Substitutions in a minibinder against a Streptomyces discoidin domain-containing protein

The target is a discoidin domain-containing protein from Streptomyces, possibly a single domain of it.

Target sequence: MRVRPCPQSYLDTWNATGAWDRPANLARGGAASASSSEFSVVTSYRPGRAVDGDPATRWAGDWSDDQWWSVDLRGAQTVGRVVLDWEAAHAAAYRVEVSDDNRTWRTVWQTTSGRGGLETAAFTPTTARYVRVHGTERATRYGYSLREVAVHAR

Starting binder sequence: DDDDDEDDAKLYALARRYNDRFLALLESGASVAAFRRLIAEFRRDSPNTPYAKKFLPEMRAVVRALQ

Structure prediction before any mutation:
């Protein structure tokens, strides 16, 4: 009988692909914010759940198309790659945006063909303090859910 | 008909209000009977909806843990 991998085993597979640790993940332990968090009587879907290094936890937003999740990298950083672990409740259309001041945002990558699961946004490296994932169209009727977000210089 | 975003938003807001009422019962130390009445009310107000299917199981699990 073959034993199926547990969530930690899935994490190990992700780490072996370099998605989280190579190059250094600038978002790990950063101060996360979101437009909203889904309610629950059993758990919390707060924005920090997407940068806590635990893919068994997630941020989930309210059930509408215009929702965002962001992280403060705590200082200006070179940003050129964002890796997203989407839950089944993913964005069909979304942007990756960056900011220096958490007020003015510029789009560095976008798609209208989001498929959920592991997705990578790679773009010409730029200097920014804040990174935002900004959903514009849900793939499901549920709020966007992100298990983990990694930010890399390249 | 199925593109009516206002109906979906109303059903989601209803589920949020029941979630808030459920949490208030927890905070006040309410009886199991009070939780069961709230759950029954939510089921009647949101019958067979994706919202009831999502949120009722969580509420029921909490009530089972209280007994």
């Amino acid at each position: 009988m073959r034993v199926r991998p547990c969530p930690q085993s899935y994490l190990d597979t992700w780490n072996a692909t370099g998605a989280w640790d190579r190059p250094a993940n600038l978002a790990r332990g950063g101060a996360a914010s979101a437009s909203s968090s889904e309610f629950s009587v059993v758990t919390s879907y707060r924005p920090g759940r997407a940068v806590d290094g635990d893919p068994a936890t997630r941020w989930a937003g309210d059930w509408s198309d215009d929702q965002w999740w962001s992280v403060d990298l705590r200082g200006a950083q070179t940003v050129g790659r964002v890796v997203l672990d989407w839950e089944a409740a993913h964005a069909a259309a979304y942007r990756v945006e960056v900011s220096d001041d958490n007020r003015t945002w510029r789009t560095v990558w976008q798609t209208t063909s989001g498929r959920g699961g592991l997705e990578t946004a790679a773009f010409t490296p730029t200097t920014a303090r804040y990174v935002r994932v900004h959903g514009t169209e849900r793939a499901t009727r549920y709020g966007y859910s992100l298990r983990e977000v990694a930010v890399h210089a390249r | 008909d199925d593109d009516d975003d206002e109906d979906d938003a109303k059903l989601y807001a209803l589920a949020r209000r029941y979630n808030d009422r459920f949490l208030a019962l927890l905070e006040s130390g309410a009886s199991v009977a009070a939780f069961r009445r709230l759950i029954a009310e939510f089921r009647r107000d949101s019958p067979n909806t994706p919202y009831a299917k999502k949120f009722l199981p969580e509420m029921r699990a909490v009530v089972r843990a209280l007994q």

All structures and binding effects described here are computed predictions, and none has been measured.

Round 1 makes the binder substitutions Y12F+R16M, and binding is predicted to be looser than in the running best, the starting design. On the binder's helix 1, Y12 lies against target F39, D62 and W63 and hydrogen-bonds to D62, while R16 touches F39 and forms a salt bridge with D62. Neither replacement offers that carboxylate a polar partner, which may explain the loss. The variant cannot be placed reliably on the target, so its own contacts are unknown.

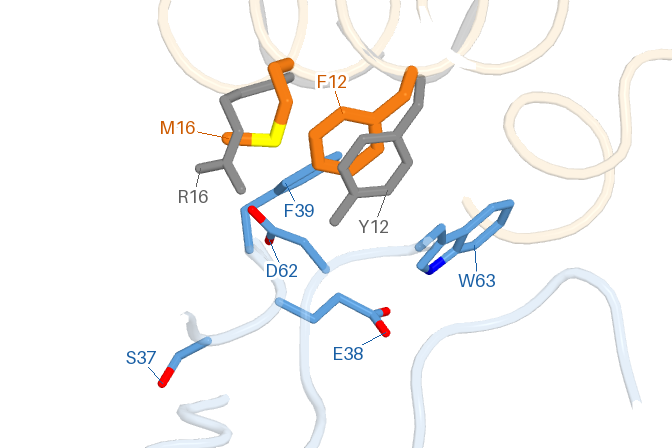
Y12F+R16M overlaid on the earlier pose near target F39, D62 and W63, with old side chains gray, new ones orange and target residues blue. The close-ups each come from a single predicted structure, whose polar contacts are dashed; the text counts only contacts that most of the models share.

In round 2, carrying R16I+F55M, the modelled complex appears less stable than the running best. Isoleucine cannot keep the salt bridge to target D62, and methionine replaces a helix 3 ring that rests on target F39 and W63. No dependable pose emerges, and either change could be responsible.

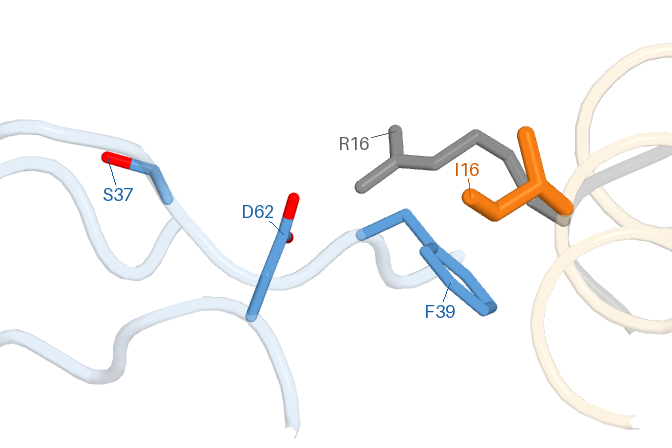
R16I overlaid on the earlier pose, with target S37, F39 and D62.

Round 3 tries K54F, with a predicted effect unfavorable for binding. Binder K54, on helix 3, pairs with target E38 and leans on W63, though it also sits near the like charge of target R58. Phenylalanine would remove both repulsion and salt bridge. Its placement is uncertain, but the result suggests that E38 needs a polar partner.

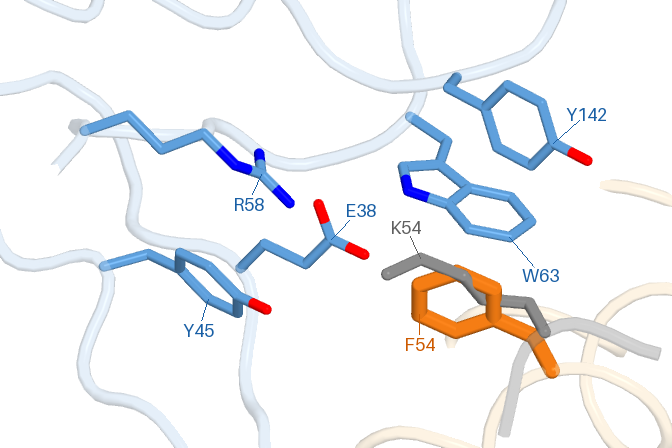
K54F with target E38, R58, W63 and Y142.

Round 4 brings K54L+E58K, and the binder is expected to hold more loosely than the running best. The bridge to target E38 is again given up, together with binder E58, which hydrogen-bonds to target S40 and touches V42 from helix 3. The new contacts are unresolved, and the two effects cannot be separated.

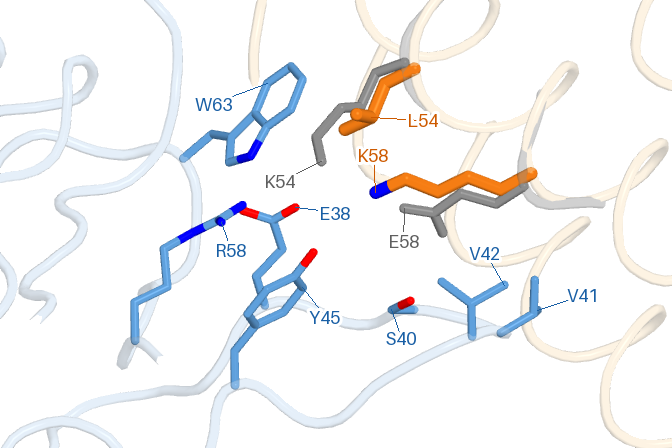
K54L+E58K overlaid on the earlier pose, with target E38, S40, V42 and W63.

With Y12M+F55E in round 5, the computed complex looks less stable than the running best. Both original rings lie against target F39 and W63. The variant finds no clear binding position, plausibly because it sheds aromatic surface and brings a charge to a hydrophobic patch.

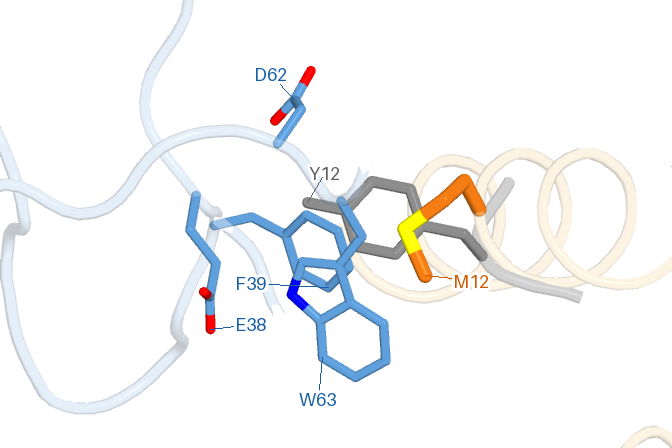
Y12M overlaid on the earlier pose, with target F39, D62 and W63.

The substitution in round 6, N19E, is predicted to be unfavorable for binding. On helix 1, N19 touches target F39 and S40 and hydrogen-bonds to the backbone of V41. Glutamate is longer, charged and lacks the amide's hydrogen-bond donor, so it may fit this spot poorly, although no reliable pose confirms that.

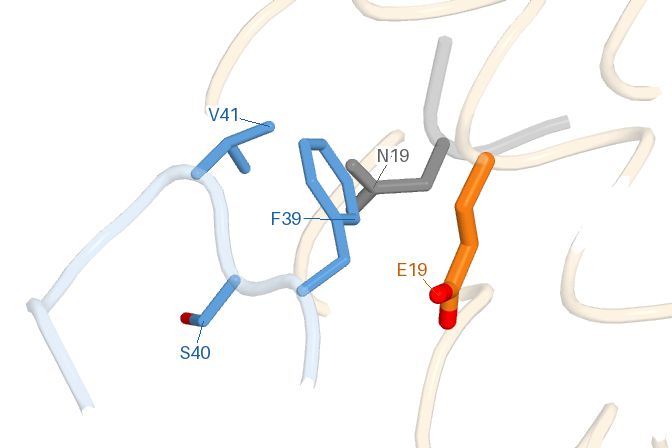
N19E with target F39, S40 and V41.

Round 7 introduces N19F+L23G, and predicted binding is looser than in the running best. Phenylalanine cannot make the side-chain hydrogen bond to target V41. Glycine removes the leucine that covers the same valine and may also weaken helix 1. These remain possibilities, since the variant's position is uncertain.

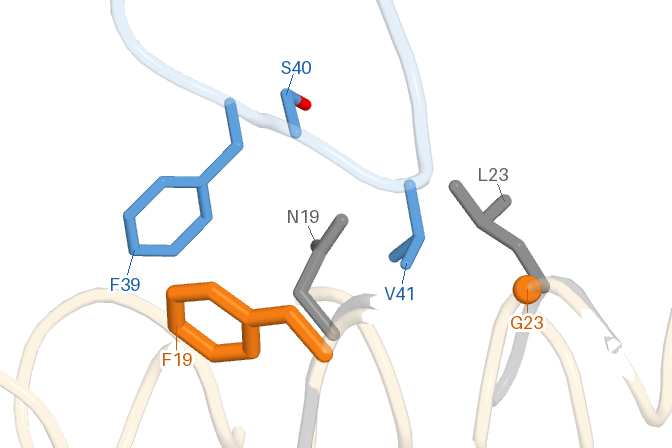
N19F+L23G overlaid on the earlier pose, with target F39, S40 and V41.

Carrying E58R in round 8, the modelled complex appears less stable than the running best, still the starting design. The arginine's contacts cannot be assigned. Target S40 may prefer an acceptor here, and a positive charge may be unwelcome near the target's own R58.

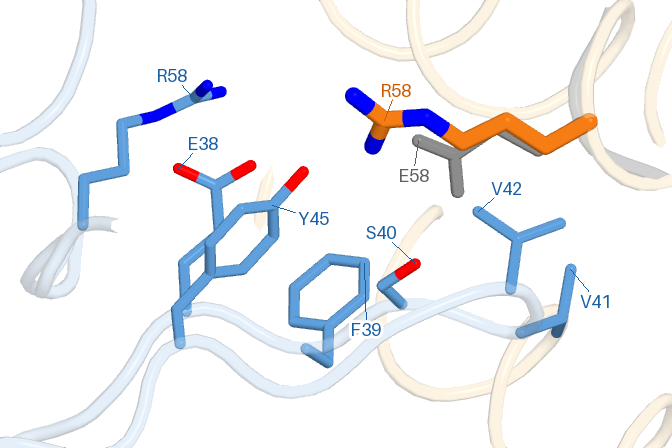
Binder E58R overlaid on the earlier pose, with target S40, V42 and R58.

Round 9 tries D8E+P50L, with a predicted effect strongly favorable for binding. On helix 1, E8 keeps the salt bridge that D8 makes with target R141. On helix 3, P50 touches only R141, whereas L50 also reaches target W63 and Y142, and binder K54 gains contact with Y142. Wider hydrophobic coverage is a plausible cause, though neither substitution is tested alone. Both pass into the running best.

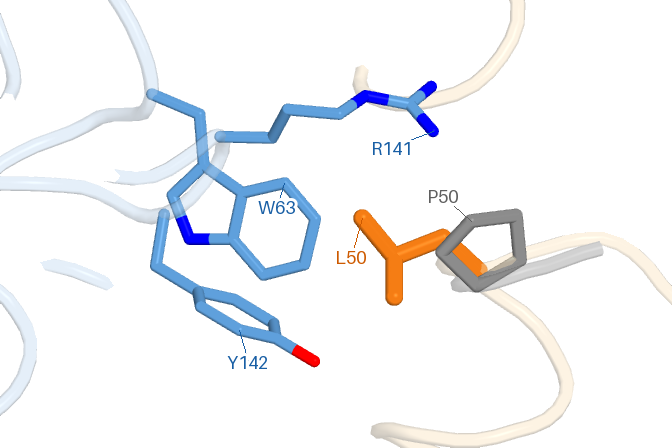
P50L with target W63, R141 and Y142.

Round 10 makes E8K+N19R, and the binder is predicted to be far looser than the running best. Lysine reverses the charge facing target R141, while arginine puts a long cation where asparagine meets the backbone of target V41. Either could be disruptive, and the variant has no trustworthy pose to distinguish them.

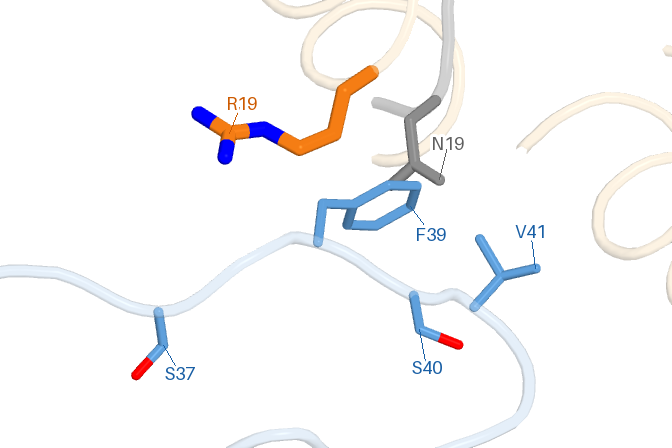
N19R with target F39, S40 and V41.

With F55M+E58T in round 11, the computed complex looks much less stable than the running best. Methionine lacks the flat ring that meets target F39 and W63, and threonine may be too short to reach target S40. This reasoning rests on the old contacts, as the new ones are undetermined.

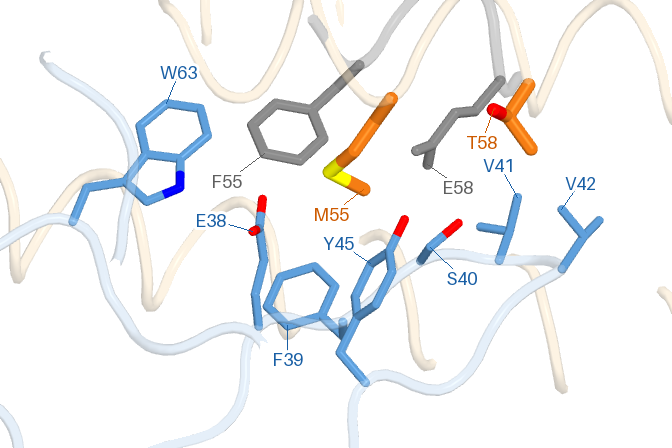
F55M+E58T with target F39, S40, V42 and W63.

The round 12 pair, D5P+K54H, is predicted to favor binding. H54 trades the salt bridge with target E38 for a hydrogen bond and stays against W63 and Y142. Nearby, binder F55 gains packing against target E38, and binder E58 against target S40 and V41. Unlike the phenylalanine and leucine tried earlier, histidine still gives E38 a polar partner, which may be why it fits. Binder position 5, in helix 1, has no steady target contact before or after, but an indirect contribution from proline cannot be excluded. Both substitutions are carried forward.

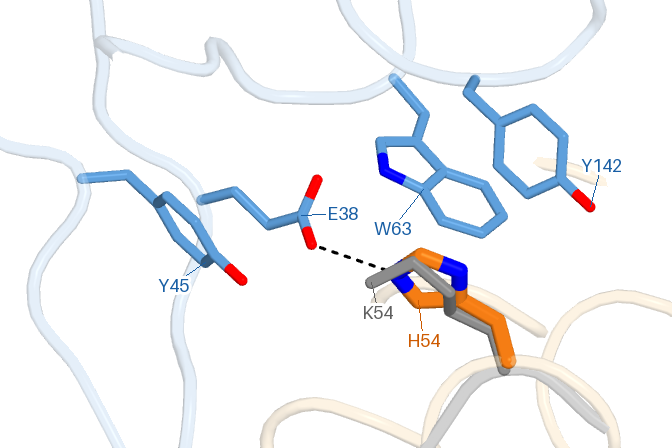
K54H with target E38, W63 and Y142.

Round 13 brings E8W+L50W, and binding is expected to be far looser than in the running best. Position 8 loses the charge that pairs with target R141, and tryptophan may be too bulky for the space leucine fills beside target W63 and Y142. Where the new rings would lie is unclear.

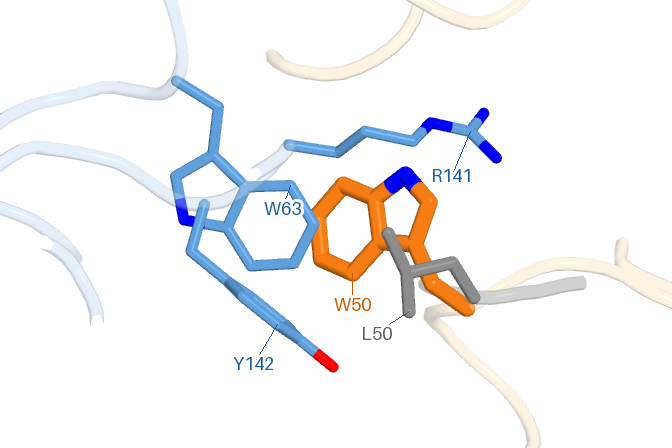
L50W overlaid on the earlier pose, with target W63, R141 and Y142.

Carrying D3E+Y12F in round 14, the modelled complex appears much less stable than the running best and has no well-defined arrangement. D3, in a binder loop, only grazes target R141, and glutamate preserves its charge. Suspicion therefore falls on losing the Y12 hydroxyl that bonds to target D62. That agrees with round 1, though Y12F is isolated in neither round.

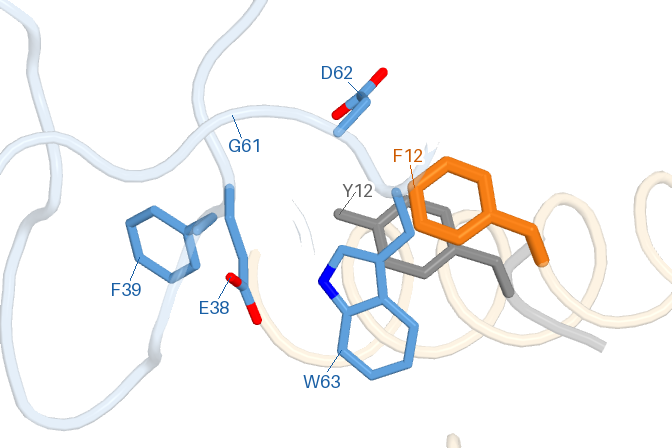
Y12F with target F39, D62 and W63.

Round 15 tries F22I+V62A, with a predicted effect strongly unfavorable for binding. Binder F22, on helix 1, covers target V41, while binder V62, on helix 3, just brushes target V41 and V42. The variant cannot be placed with confidence, but shrinking both side chains may leave these valines poorly enclosed or loosen the binder's own core.

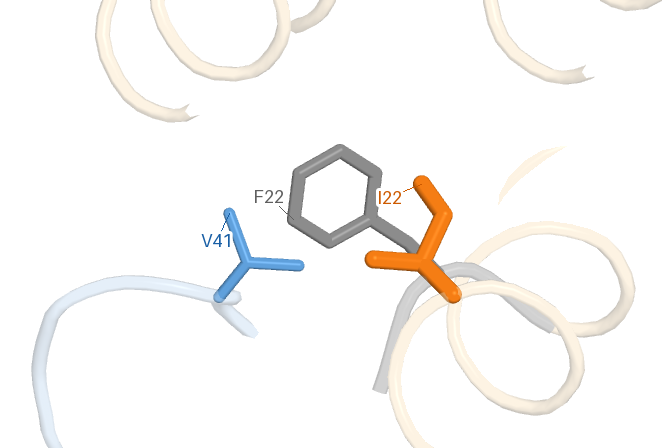
F22I overlaid on the earlier pose, with target V41.

Round 16 makes Y51A, and the binder is predicted to be tighter than the running best. Y51, on helix 3, rests against target W63, which alanine hardly reaches. The contacts do not explain the gain; perhaps a smaller side chain lets its neighbors settle better. The substitution is kept.

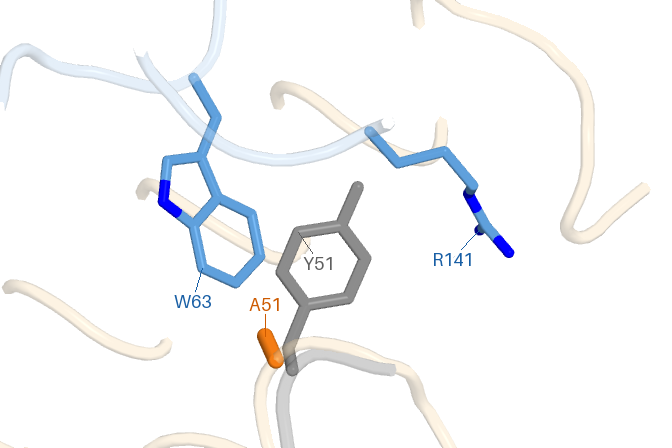
Y51A with target W63 and R141.

The best design overall carries D5P+D8E+P50L+Y51A+K54H. It is predicted to bind far better than the start, and its interface is modelled with confidence.

Final binder sequence: DDDDPEDEAKLYALARRYNDRFLALLESGASVAAFRRLIAEFRRDSPNTLAAKHFLPEMRAVVRALQ

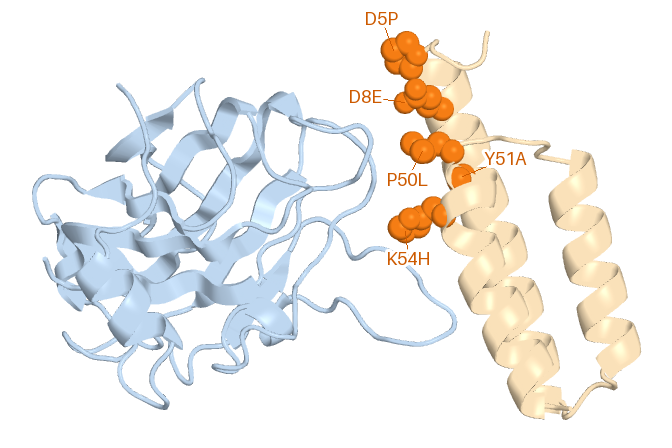
The whole final complex, with the target pale blue, the binder pale orange and side chains that differ from the start as orange spheres.

The predictions favor a binder whose helices 1 and 3 cover the hydrophobic residues of the target's loops while pairing with the polar groups around them. Target F39 is met by binder Y12, A15, R16, N19 and F55, and target V41 by hydrophobic F22, L23 and M59. Target W63 and Y142 are met by leucine at 50 and histidine at 54, with the rings at 12 and 55 also on W63. At 51, alanine is preferred to tyrosine.

Among polar contacts, the predictions favor an acid at binder position 8 for target R141, tyrosine at 12 and arginine at 16 for D62, asparagine at 19 for the V41 backbone, a hydrogen-bonding side chain at 54 for E38, and glutamate at 58 for S40 and the V41 backbone. Single substitutions argue against glutamate at 19, phenylalanine at 54 and arginine at 58. Paired ones argue, less directly, against removing the partners of target D62 and R141, losing the ring at 55, placing tryptophan at 50, or trimming the side chains around target V41.